An antibody Fv against an FHA domain-containing protein from Porphyromonas

The target is an FHA domain-containing protein from Porphyromonas, shown here as a sequence that may be one domain of it: MAKYIVCPYCKKRVELGLIRAAMDKKGHVEMPCPGCKRRLAFSLPSAQGKALEKTKTEKGAELSSQEVLAELRVVENIFGYAAVYPLFEGLNRVGRYNDKHTDLEVAIRSSDPSMDRNHTLITVTLTPEGTEAIIMDDDSMTGTFVNTRELDPGERYTLVSGDVITLGATSIIYYQK
The binder is an antibody Fv, and the starting design has these heavy and light variable domains: VH: EVQLVESGGGLVKPGGSLKLSCTASGFTLSPYPMSWVRQTPEKRLEWVAFISRYGKKIYYPDTVKGRFTISRDNAENTLYLQMSSLKSEDTAIYYCARDKPGILDYWGLGTTLTVSS VL: DIQMTQSPSSLSASLGGRVTITCKASQDIVGRLAWYQHKPGKGPRLLIHYGNTLHPGIPSRFSGSGSGRDYSFSISNLEPEDVATYYCLQALGPLSFGAGTKLELK

The predicted pose of the binder on its target:
């Protein structure tokens, strides 16, 4: 079974073999899209990195490699351009990109100083009823907001497609396919 | 009534150490990030320390980094500032403040530190 | 490092009058600005947050406005209790304050 990531610009599938070949030791990938030639730059999450190293295995590995089932759509602001980040099964640590900080599954390219490098956590679980995504604040300086409400300390909130997440001064739309 | 009360200020010689306390009453400290802010003799307000709700993230400006340590004891509803290697420019009124994202919405009454020979 | 430039450093105005204080940030702070009143022997009191939002319990004669780098704070219908020093605070980055404005009544 082929494993792939979808290009956010042209929607062509980028095979994981090409991504692995372009990946550095820290899990960062920078490569031209084979379809549109636009520069793709992203970090692979630790769980997805392990899946890329393993051949097809039991249910969990197959589910994580089939299709991106959810994504974060960053709204353009003065700190950064609009961008789309895939969410993977398991833990997604979300925060502001820094080239010396490599532990994020979702490293948002932004200069927003109110977004922490480790800001929020999104855990994605595949269930018989579909995809469940739970967001929780990662002890951030500025809090995690969903639809303008700040999550309480320790609160685990189940995301619904179309929910607006605010990290610092940056708005992000959760989208579930 | 909601209050933050600082204590532990006093007169200290240069190079000395002092620990400030800030006790919350009328509310629980644990859900909130906390900061220490000082007012200098020139009436300037300067942020000097931040601690997140669970204490995983702690930040200082360069002027005090390595000399000041913020900590919290949520079970005792108390915030601390341990200060060492004190300098004359640390002379100030020290306030603790409750941080809600984007504002400091409650401040204590202040406790005075004087660093003088 | 975001610097806040607060003007003026002092004001004198009559009872019932109106005053305006300004803060300019060294960069766009996207409305992450608060205004505080400080009286001797007390902690600073939050008046306005997010640039223009009146904090609960604060009289409506206090107001704030602005965006980007430029923010204003006004007091109308001045009362004797308004004698204080006023500060702006930016909270987009590491916290920093304006130098303060001392308000006196004539």

Residues are numbered sequentially along each chain, so the numbers may differ from standard antibody schemes. FHA domains are best known for recognizing phosphorylated threonine in partner proteins. Every structure and every effect on binding described here was computed, and none was measured in the laboratory.

The site is made mostly of target loops, with one strand residue, Asp137. Its center is strongly acidic: Asp116, Asp137, Asp138, Asp139 and Glu150 all carry negative charge. Around them lie less polar spots, including Met141, Thr142 and Pro153, and, further off, Ile78, Phe79 and Pro113.

In the starting model, the heavy chain covered the acidic center, chiefly through CDR-H2. Arg53 formed salt bridges with the target's Asp137 and Glu150, Lys56 with Asp138, and Lys57 with Asp116. Phe50 and Tyr59 rested on Met141, while Pro101 in CDR-H3 touched Thr142 and Glu150. The light chain took the outer edge. Its Asp28 and Val30 met Ile78, Val30 and Leu92 met Phe79, Leu92 also reached Pro113, and Arg32 sat near Gly168 and Ala169.

The first variant carried a single swap in CDR-H2, heavy Ser52→Lys. It was predicted to impair binding badly, so the starting design remained the best design so far. Ser52 had made a hydrogen bond to the target's Asp139. With lysine there, the model could not settle on a reliable arrangement of the complex, so the new side chain's contacts are unknown. Lysine's positive charge might seem welcome beside an aspartate, but it is much longer than serine, and its size may have been the problem.

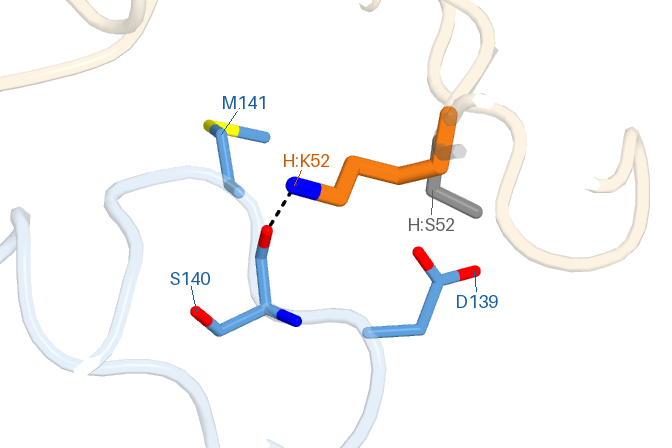
Heavy Ser52→Lys, with the old side chain in gray, the new one in orange and the target's Asp139, Ser140 and Met141 in blue. Only one of the repeated predictions is pictured each time, with dashes for its possible hydrogen bonds; the text counts only contacts that most of the models share.

Next came two swaps together: heavy Gly55→Ser in CDR-H2 and heavy Gly102→Met in CDR-H3. The pair was predicted to improve binding, and both were carried forward into the best design so far. Residue 55 only grazed the target's Asp139, as glycine and as serine alike. Residue 102 changed more: glycine had no lasting contact, whereas methionine lay against Thr142. Elsewhere, heavy Tyr54 lost its side-chain hydrogen bond to the backbone of Gly154. The new nonpolar contact from Met102 may have helped, but the two swaps were never tested apart, so neither can be given the credit.

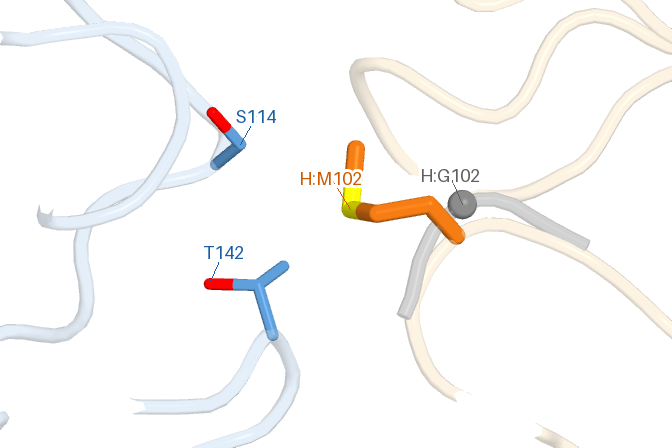
Heavy Gly102→Met, shown with the target's Ser114 and Thr142.

Heavy Arg53→Pro, again in CDR-H2, was predicted to impair binding severely, and it was not kept. In the best design so far, Arg53 paired its charge with the target's Glu150, lay against Pro153 and made a hydrogen bond from its own backbone to Asp139. No trustworthy pose emerged for the proline version. Proline has no charge to offer an acidic partner, which probably accounts for at least part of the drop.

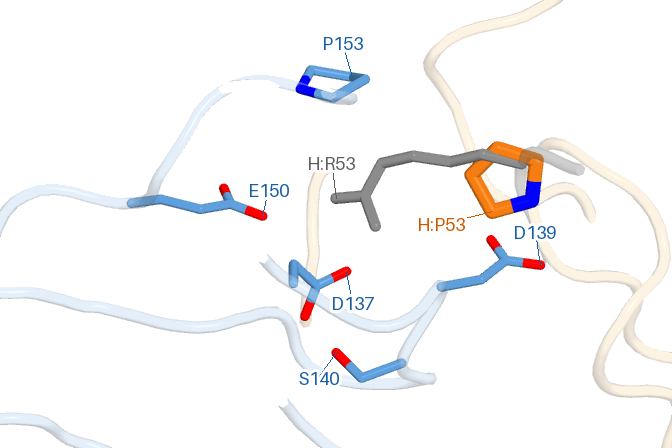
Heavy Arg53→Pro, laid onto the earlier design's pose, with the target's Asp137, Asp139, Ser140, Glu150 and Pro153.

Attention then moved to the light chain, where Arg32→Leu changed a CDR-L1 residue at the edge of the site. Binding was predicted to be far weaker, and Arg32 stayed. Its side chain had made a hydrogen bond to the backbone of the target's Gly168 and rested on Ala169. The leucine variant gave no dependable pose. Leucine's side chain cannot form hydrogen bonds, so the link to Gly168 could not have been replaced in kind.

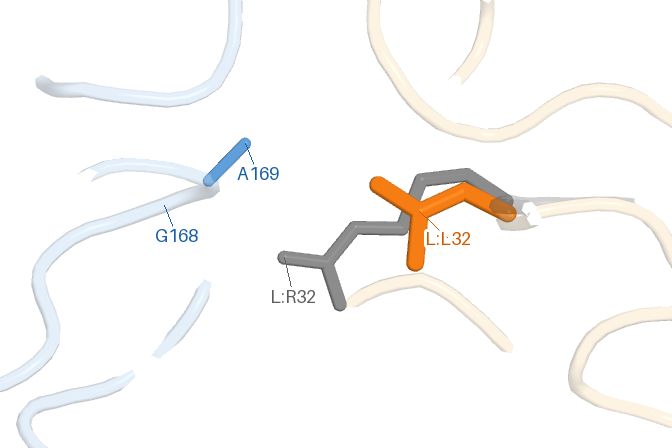
Light Arg32→Leu, laid onto the earlier design's pose, with the target's Gly168 and Ala169.

A light-chain swap in CDR-L3, Gly93→Leu, was also predicted to impair binding strongly, leaving the best design so far unchanged. Gly93 had made only slight contact with the target's Pro113. Leucine reached Met141 instead, a nonpolar meeting that looks favorable on paper. The contacts therefore do not explain the loss, though a bulky side chain may simply have fitted poorly there.

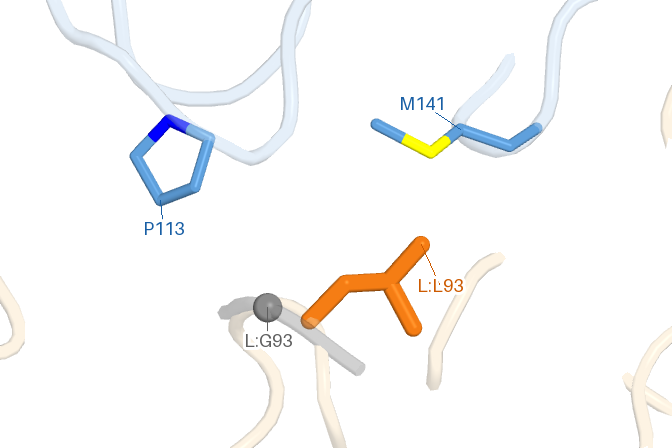
Light Gly93→Leu, with the target's Pro113 and Met141.

The following variant joined two CDR-H2 swaps, heavy Lys57→Trp and heavy Tyr59→Asn. Together they were predicted to be very damaging, and neither was kept. The Lys57 side chain had formed hydrogen bonds to the backbones of the target's Asn118, Asp138 and Asp139, while Tyr59 had rested on Met141. The model was unsure how the altered binder would sit. Tryptophan removed a positive charge from an acidic area and asparagine removed an aromatic ring, so either change could plausibly have hurt; the pair cannot say which mattered more.

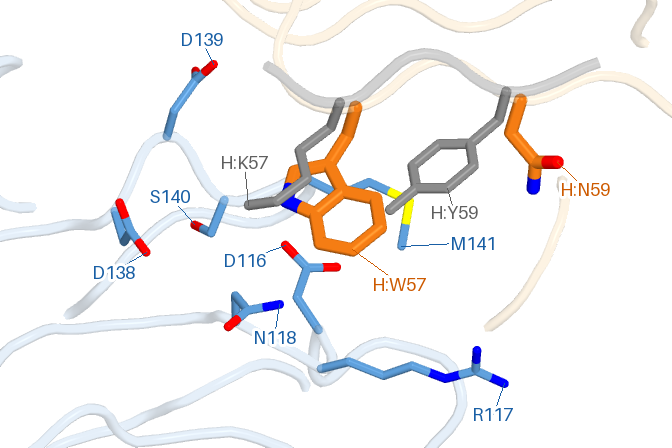
Heavy Lys57→Trp and heavy Tyr59→Asn, with the target's Asp116, Arg117, Asn118, Asp138, Asp139, Ser140 and Met141.

Light residue 93 came up again, this time as Gly93→Asp. This variant was predicted to improve binding, and Asp93 joined the best design so far. Where glycine had only skimmed the target's Pro113, aspartate made firmer contact with it, and the neighboring light Pro94 now touched Met141. Aspartate is smaller and more polar than leucine, which may be why this position accepted one and not the other.

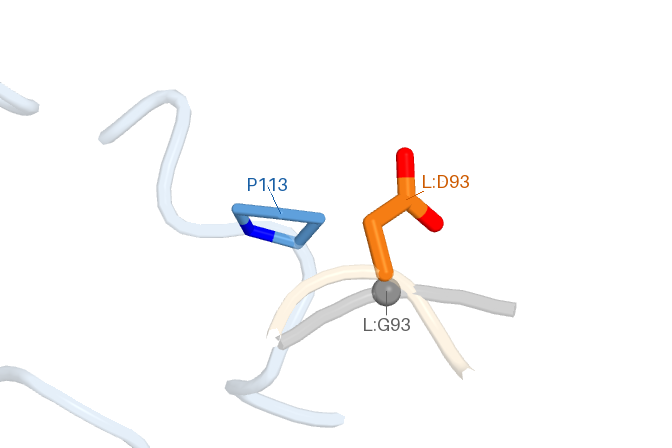
Light Gly93→Asp, with the target's Pro113.

Two heavy-chain swaps were then combined: Pro33→Asn in CDR-H1 and Lys57→Arg in CDR-H2. The result was predicted to impair binding greatly, and both were dropped. This is a puzzling case. Pro33 had no steady contact, yet Asn33 gained a side-chain hydrogen bond to the backbone of the target's Met141. Arg57 formed salt bridges with Asp116 and Asp138 and still reached the backbones of Asn118 and Asp138, though no longer that of Asp139. Heavy Ser52 and light Pro94 also lost their contacts with Asp139 and Met141. On balance the contacts do not account for so large a drop, and the two swaps cannot be separated.

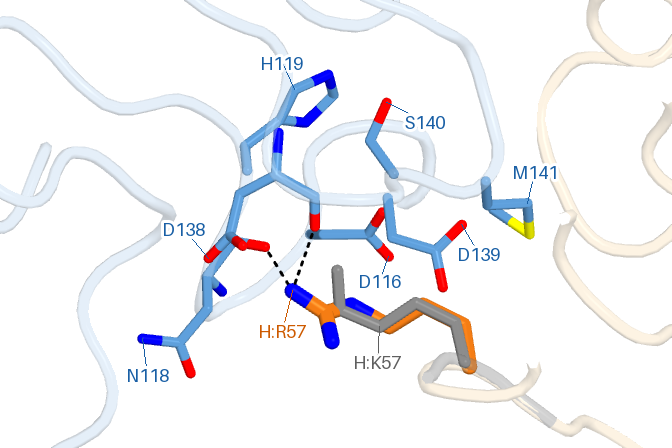
Heavy Lys57→Arg, with the target's Asp116, Asn118, His119, Asp138, Asp139, Ser140 and Met141.

In CDR-L3, light Leu92→Gly was predicted to weaken binding drastically, and the leucine was retained. Leu92 had lain against the target's Phe79 and Pro113, forming a nonpolar patch at the light-chain edge. The glycine version had no pose worth relying on. Glycine has no side chain with which to cover those two residues, a likely reason for the loss.

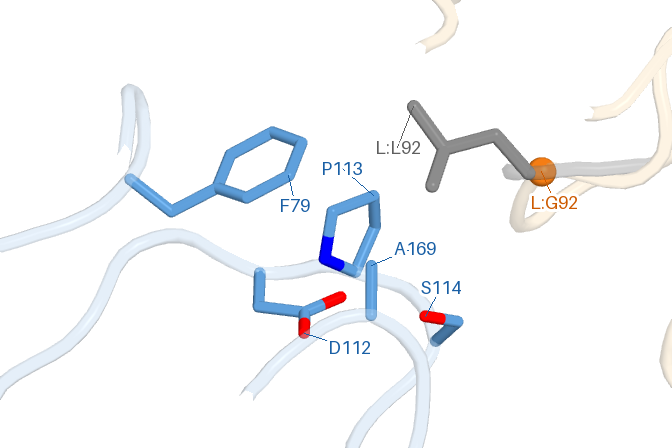
Light Leu92→Gly, laid onto the earlier design's pose, with the target's Phe79, Asp112, Pro113, Ser114 and Ala169.

Heavy Tyr59→Lys tested this CDR-H2 position by itself. It was predicted to impair binding badly, so Tyr59 stayed in the best design so far. The tyrosine had made a hydrogen bond to the target's Asp116 and rested on Met141. Lysine kept the contact with Met141 but lost the hydrogen bond, even as neighboring Lys57 gained a salt bridge with Asp116. Heavy Ser52 also stopped touching Asp139. Extra positive charge evidently did not make up for the change, perhaps because the aromatic ring was gone.

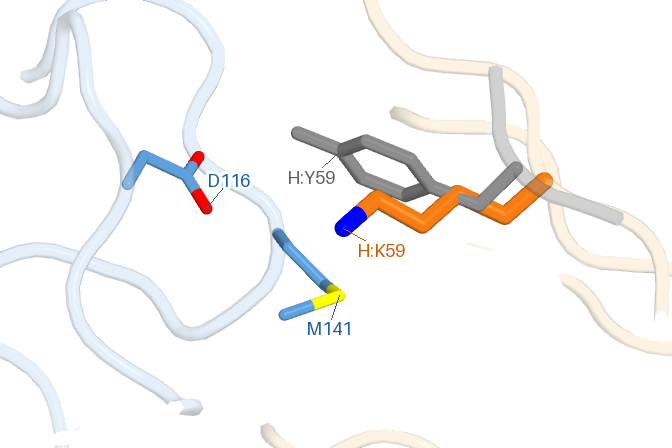
Heavy Tyr59→Lys, with the target's Asp116 and Met141.

Light Asp28→Tyr, in CDR-L1, was predicted to leave binding about the same. With no clear gain, it was not carried forward. Asp28 had rested on the target's Ile78, whereas the tyrosine only brushed it, and light Pro94 lost its contact with Met141. These small losses had little predicted effect, which suggests that the original contact at residue 28 contributed little.

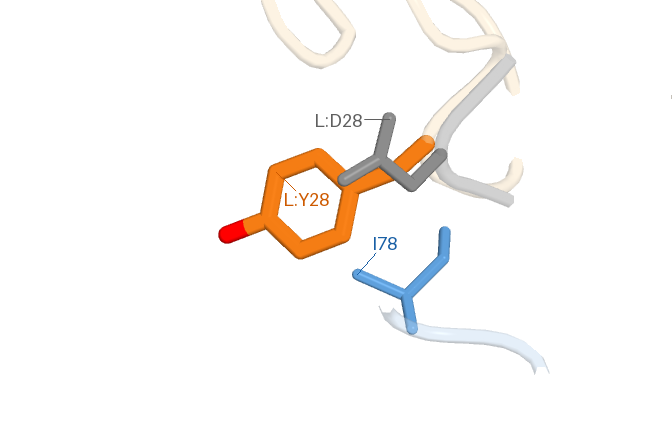
Light Asp28→Tyr, with the target's Ile78.

Heavy Arg53→Pro was tried a second time, now in a background that included light Asp93. Again it was predicted to impair binding severely, and again Arg53 was kept. The arginine still had its salt bridge with the target's Glu150, its contact with Pro153 and its backbone hydrogen bond to Asp139. As before, no reliable pose was found with proline. The repeat fits the earlier inference that losing the positive charge is costly here.

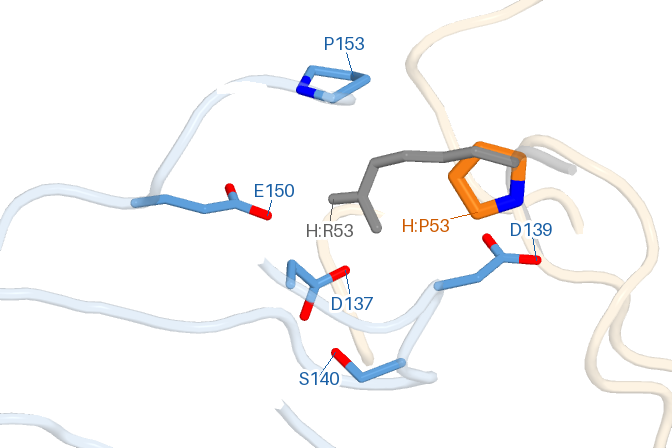
Heavy Arg53→Pro, laid onto the later best design's pose, with the target's Asp137, Asp139, Ser140, Glu150 and Pro153.

The next pair was heavy Pro31→Val in CDR-H1 and heavy Lys57→Ile in CDR-H2. Predicted binding fell sharply, and neither swap was retained. Pro31 had only skirted the target's Pro153. Lys57 was far busier, touching Asp116 and Asn118 while its side chain made hydrogen bonds to the backbones of Asn118, Asp138 and Asp139. The variant's pose was too uncertain to read. Isoleucine can supply neither charge nor hydrogen bonds, so it is a plausible source of the trouble, but the pairing leaves that unproven.

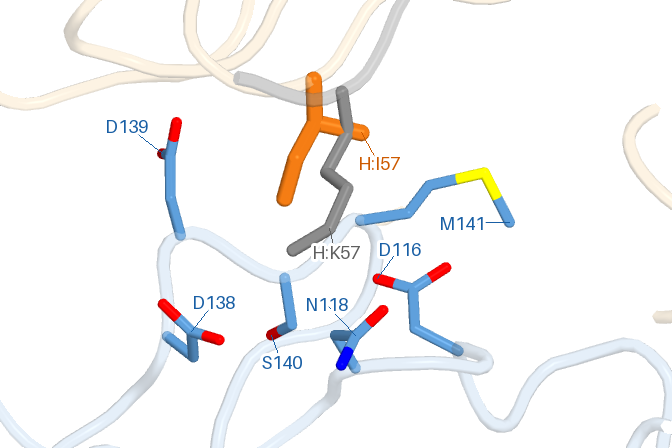
Heavy Lys57→Ile, laid onto the earlier design's pose, with the target's Asp116, Asn118, Asp138, Asp139, Ser140 and Met141.

Heavy Ser52→Asn returned to the CDR-H2 residue that faces the target's Asp139. It too was predicted to impair binding strongly, and the serine remained. Ser52 had both touched Asp139 and made a hydrogen bond to it. Asparagine can also form hydrogen bonds, yet the model gave no firm pose. Like lysine, it is larger than serine, so limited room is a reasonable guess.

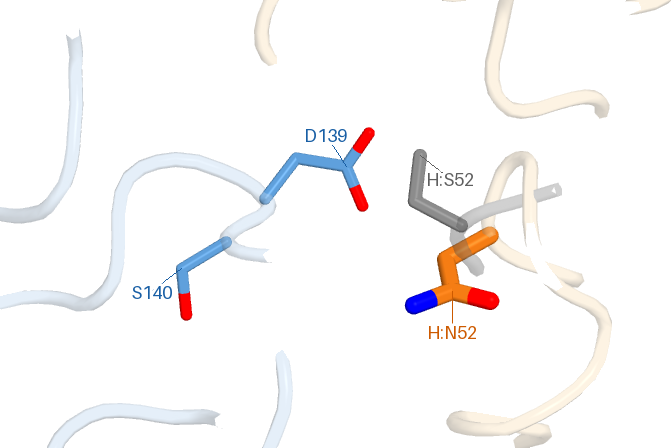
Heavy Ser52→Asn, with the target's Asp139 and Ser140.

Another CDR-H2 pair followed, heavy Lys57→Met and heavy Tyr59→Gly. This variant was predicted to be much the poorer binder, and both original residues stayed. Lys57 had held its hydrogen bonds to the backbones of the target's Asn118, Asp138 and Asp139; Tyr59 had joined Asp116 and Met141. No clear pose replaced them. Methionine lacks lysine's charge and glycine lacks any side chain, so both swaps may have contributed.

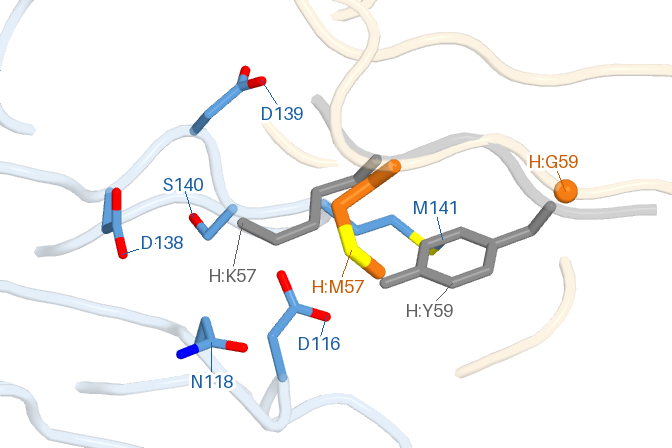
Heavy Lys57→Met and heavy Tyr59→Gly, with the target's Asp116, Asn118, Asp138, Asp139, Ser140 and Met141.

Heavy Pro33→Arg brought a long, charged side chain to CDR-H1. It was predicted to improve binding, and Arg33 entered the best design so far. Proline had made no steady contact at this position. Arginine formed salt bridges with the target's Asp137 and Glu150, made side-chain hydrogen bonds to the backbones of Ser140 and Met141, and rested on Met141. Heavy Pro101 also gained a contact with Phe145. Positive charge meeting two acidic residues is the likeliest reason for the gain.

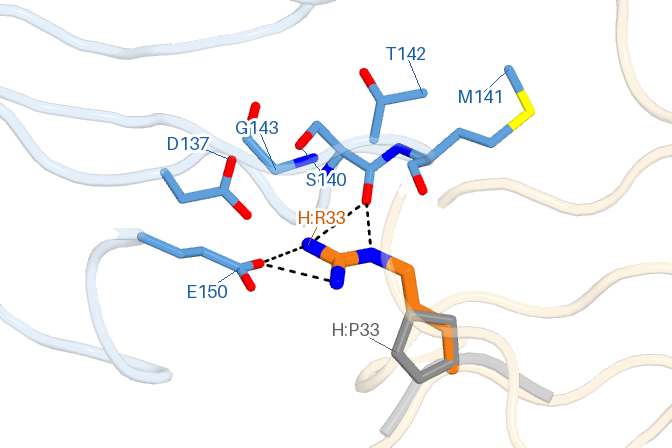
Heavy Pro33→Arg, with the target's Asp137, Ser140, Met141, Thr142, Gly143 and Glu150.

That variant was the overall best, predicted to bind far better than the starting design, and its heavy and light variable domains read: VH: EVQLVESGGGLVKPGGSLKLSCTASGFTLSPYRMSWVRQTPEKRLEWVAFISRYSKKIYYPDTVKGRFTISRDNAENTLYLQMSSLKSEDTAIYYCARDKPMILDYWGLGTTLTVSS VL: DIQMTQSPSSLSASLGGRVTITCKASQDIVGRLAWYQHKPGKGPRLLIHYGNTLHPGIPSRFSGSGSGRDYSFSISNLEPEDVATYYCLQALDPLSFGAGTKLELK

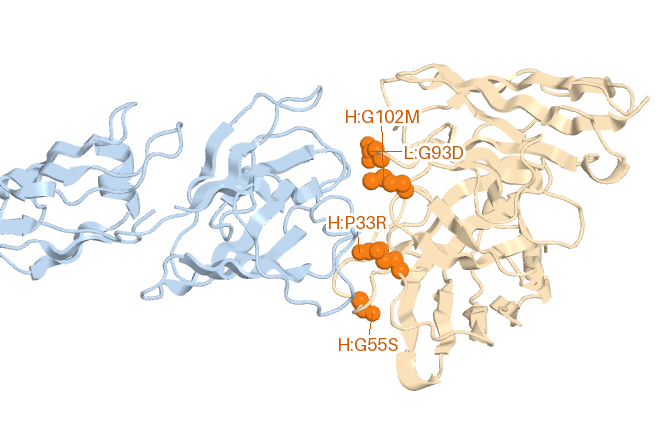
The whole final complex, with the target in pale blue, the binder in pale orange, and orange spheres marking the side chains at heavy 33, 55 and 102 and light 93 that differ from the start.

What this target wants, as far as the predictions go, is a positively charged heavy chain over its acidic center. They favor arginine at heavy 33 and 53, where it can pair with Asp137 and Glu150. Proline at 53 failed twice. Lysine at heavy 57 also looks worth keeping: tryptophan, arginine, isoleucine and methionine all did much worse, though always alongside a second swap. The arginine case warns that charge alone may not be enough.

Heavy 52 favors small, polar serine beside Asp139, and both larger replacements did badly. Heavy 59 favors tyrosine, which can meet both Met141 and Asp116; lysine failed there even as a lone swap. Methionine at heavy 102 offers a nonpolar contact with Thr142, but its benefit cannot be separated from that of serine at 55.

On the light chain, the predictions favor leucine at 92 against Phe79 and Pro113, and arginine at 32 near Gly168 and Ala169. Position 93 favors compact, polar aspartate over bulky leucine, while position 28 seems tolerant. Heavy Phe50, Tyr54, Lys56 and Pro101 and light Val30 also touch the target, but they were never varied, so their importance is only suggested by their contacts. The main things to avoid are removing positive charge from the acidic center, enlarging heavy 52, and stripping away the side chain of light Leu92.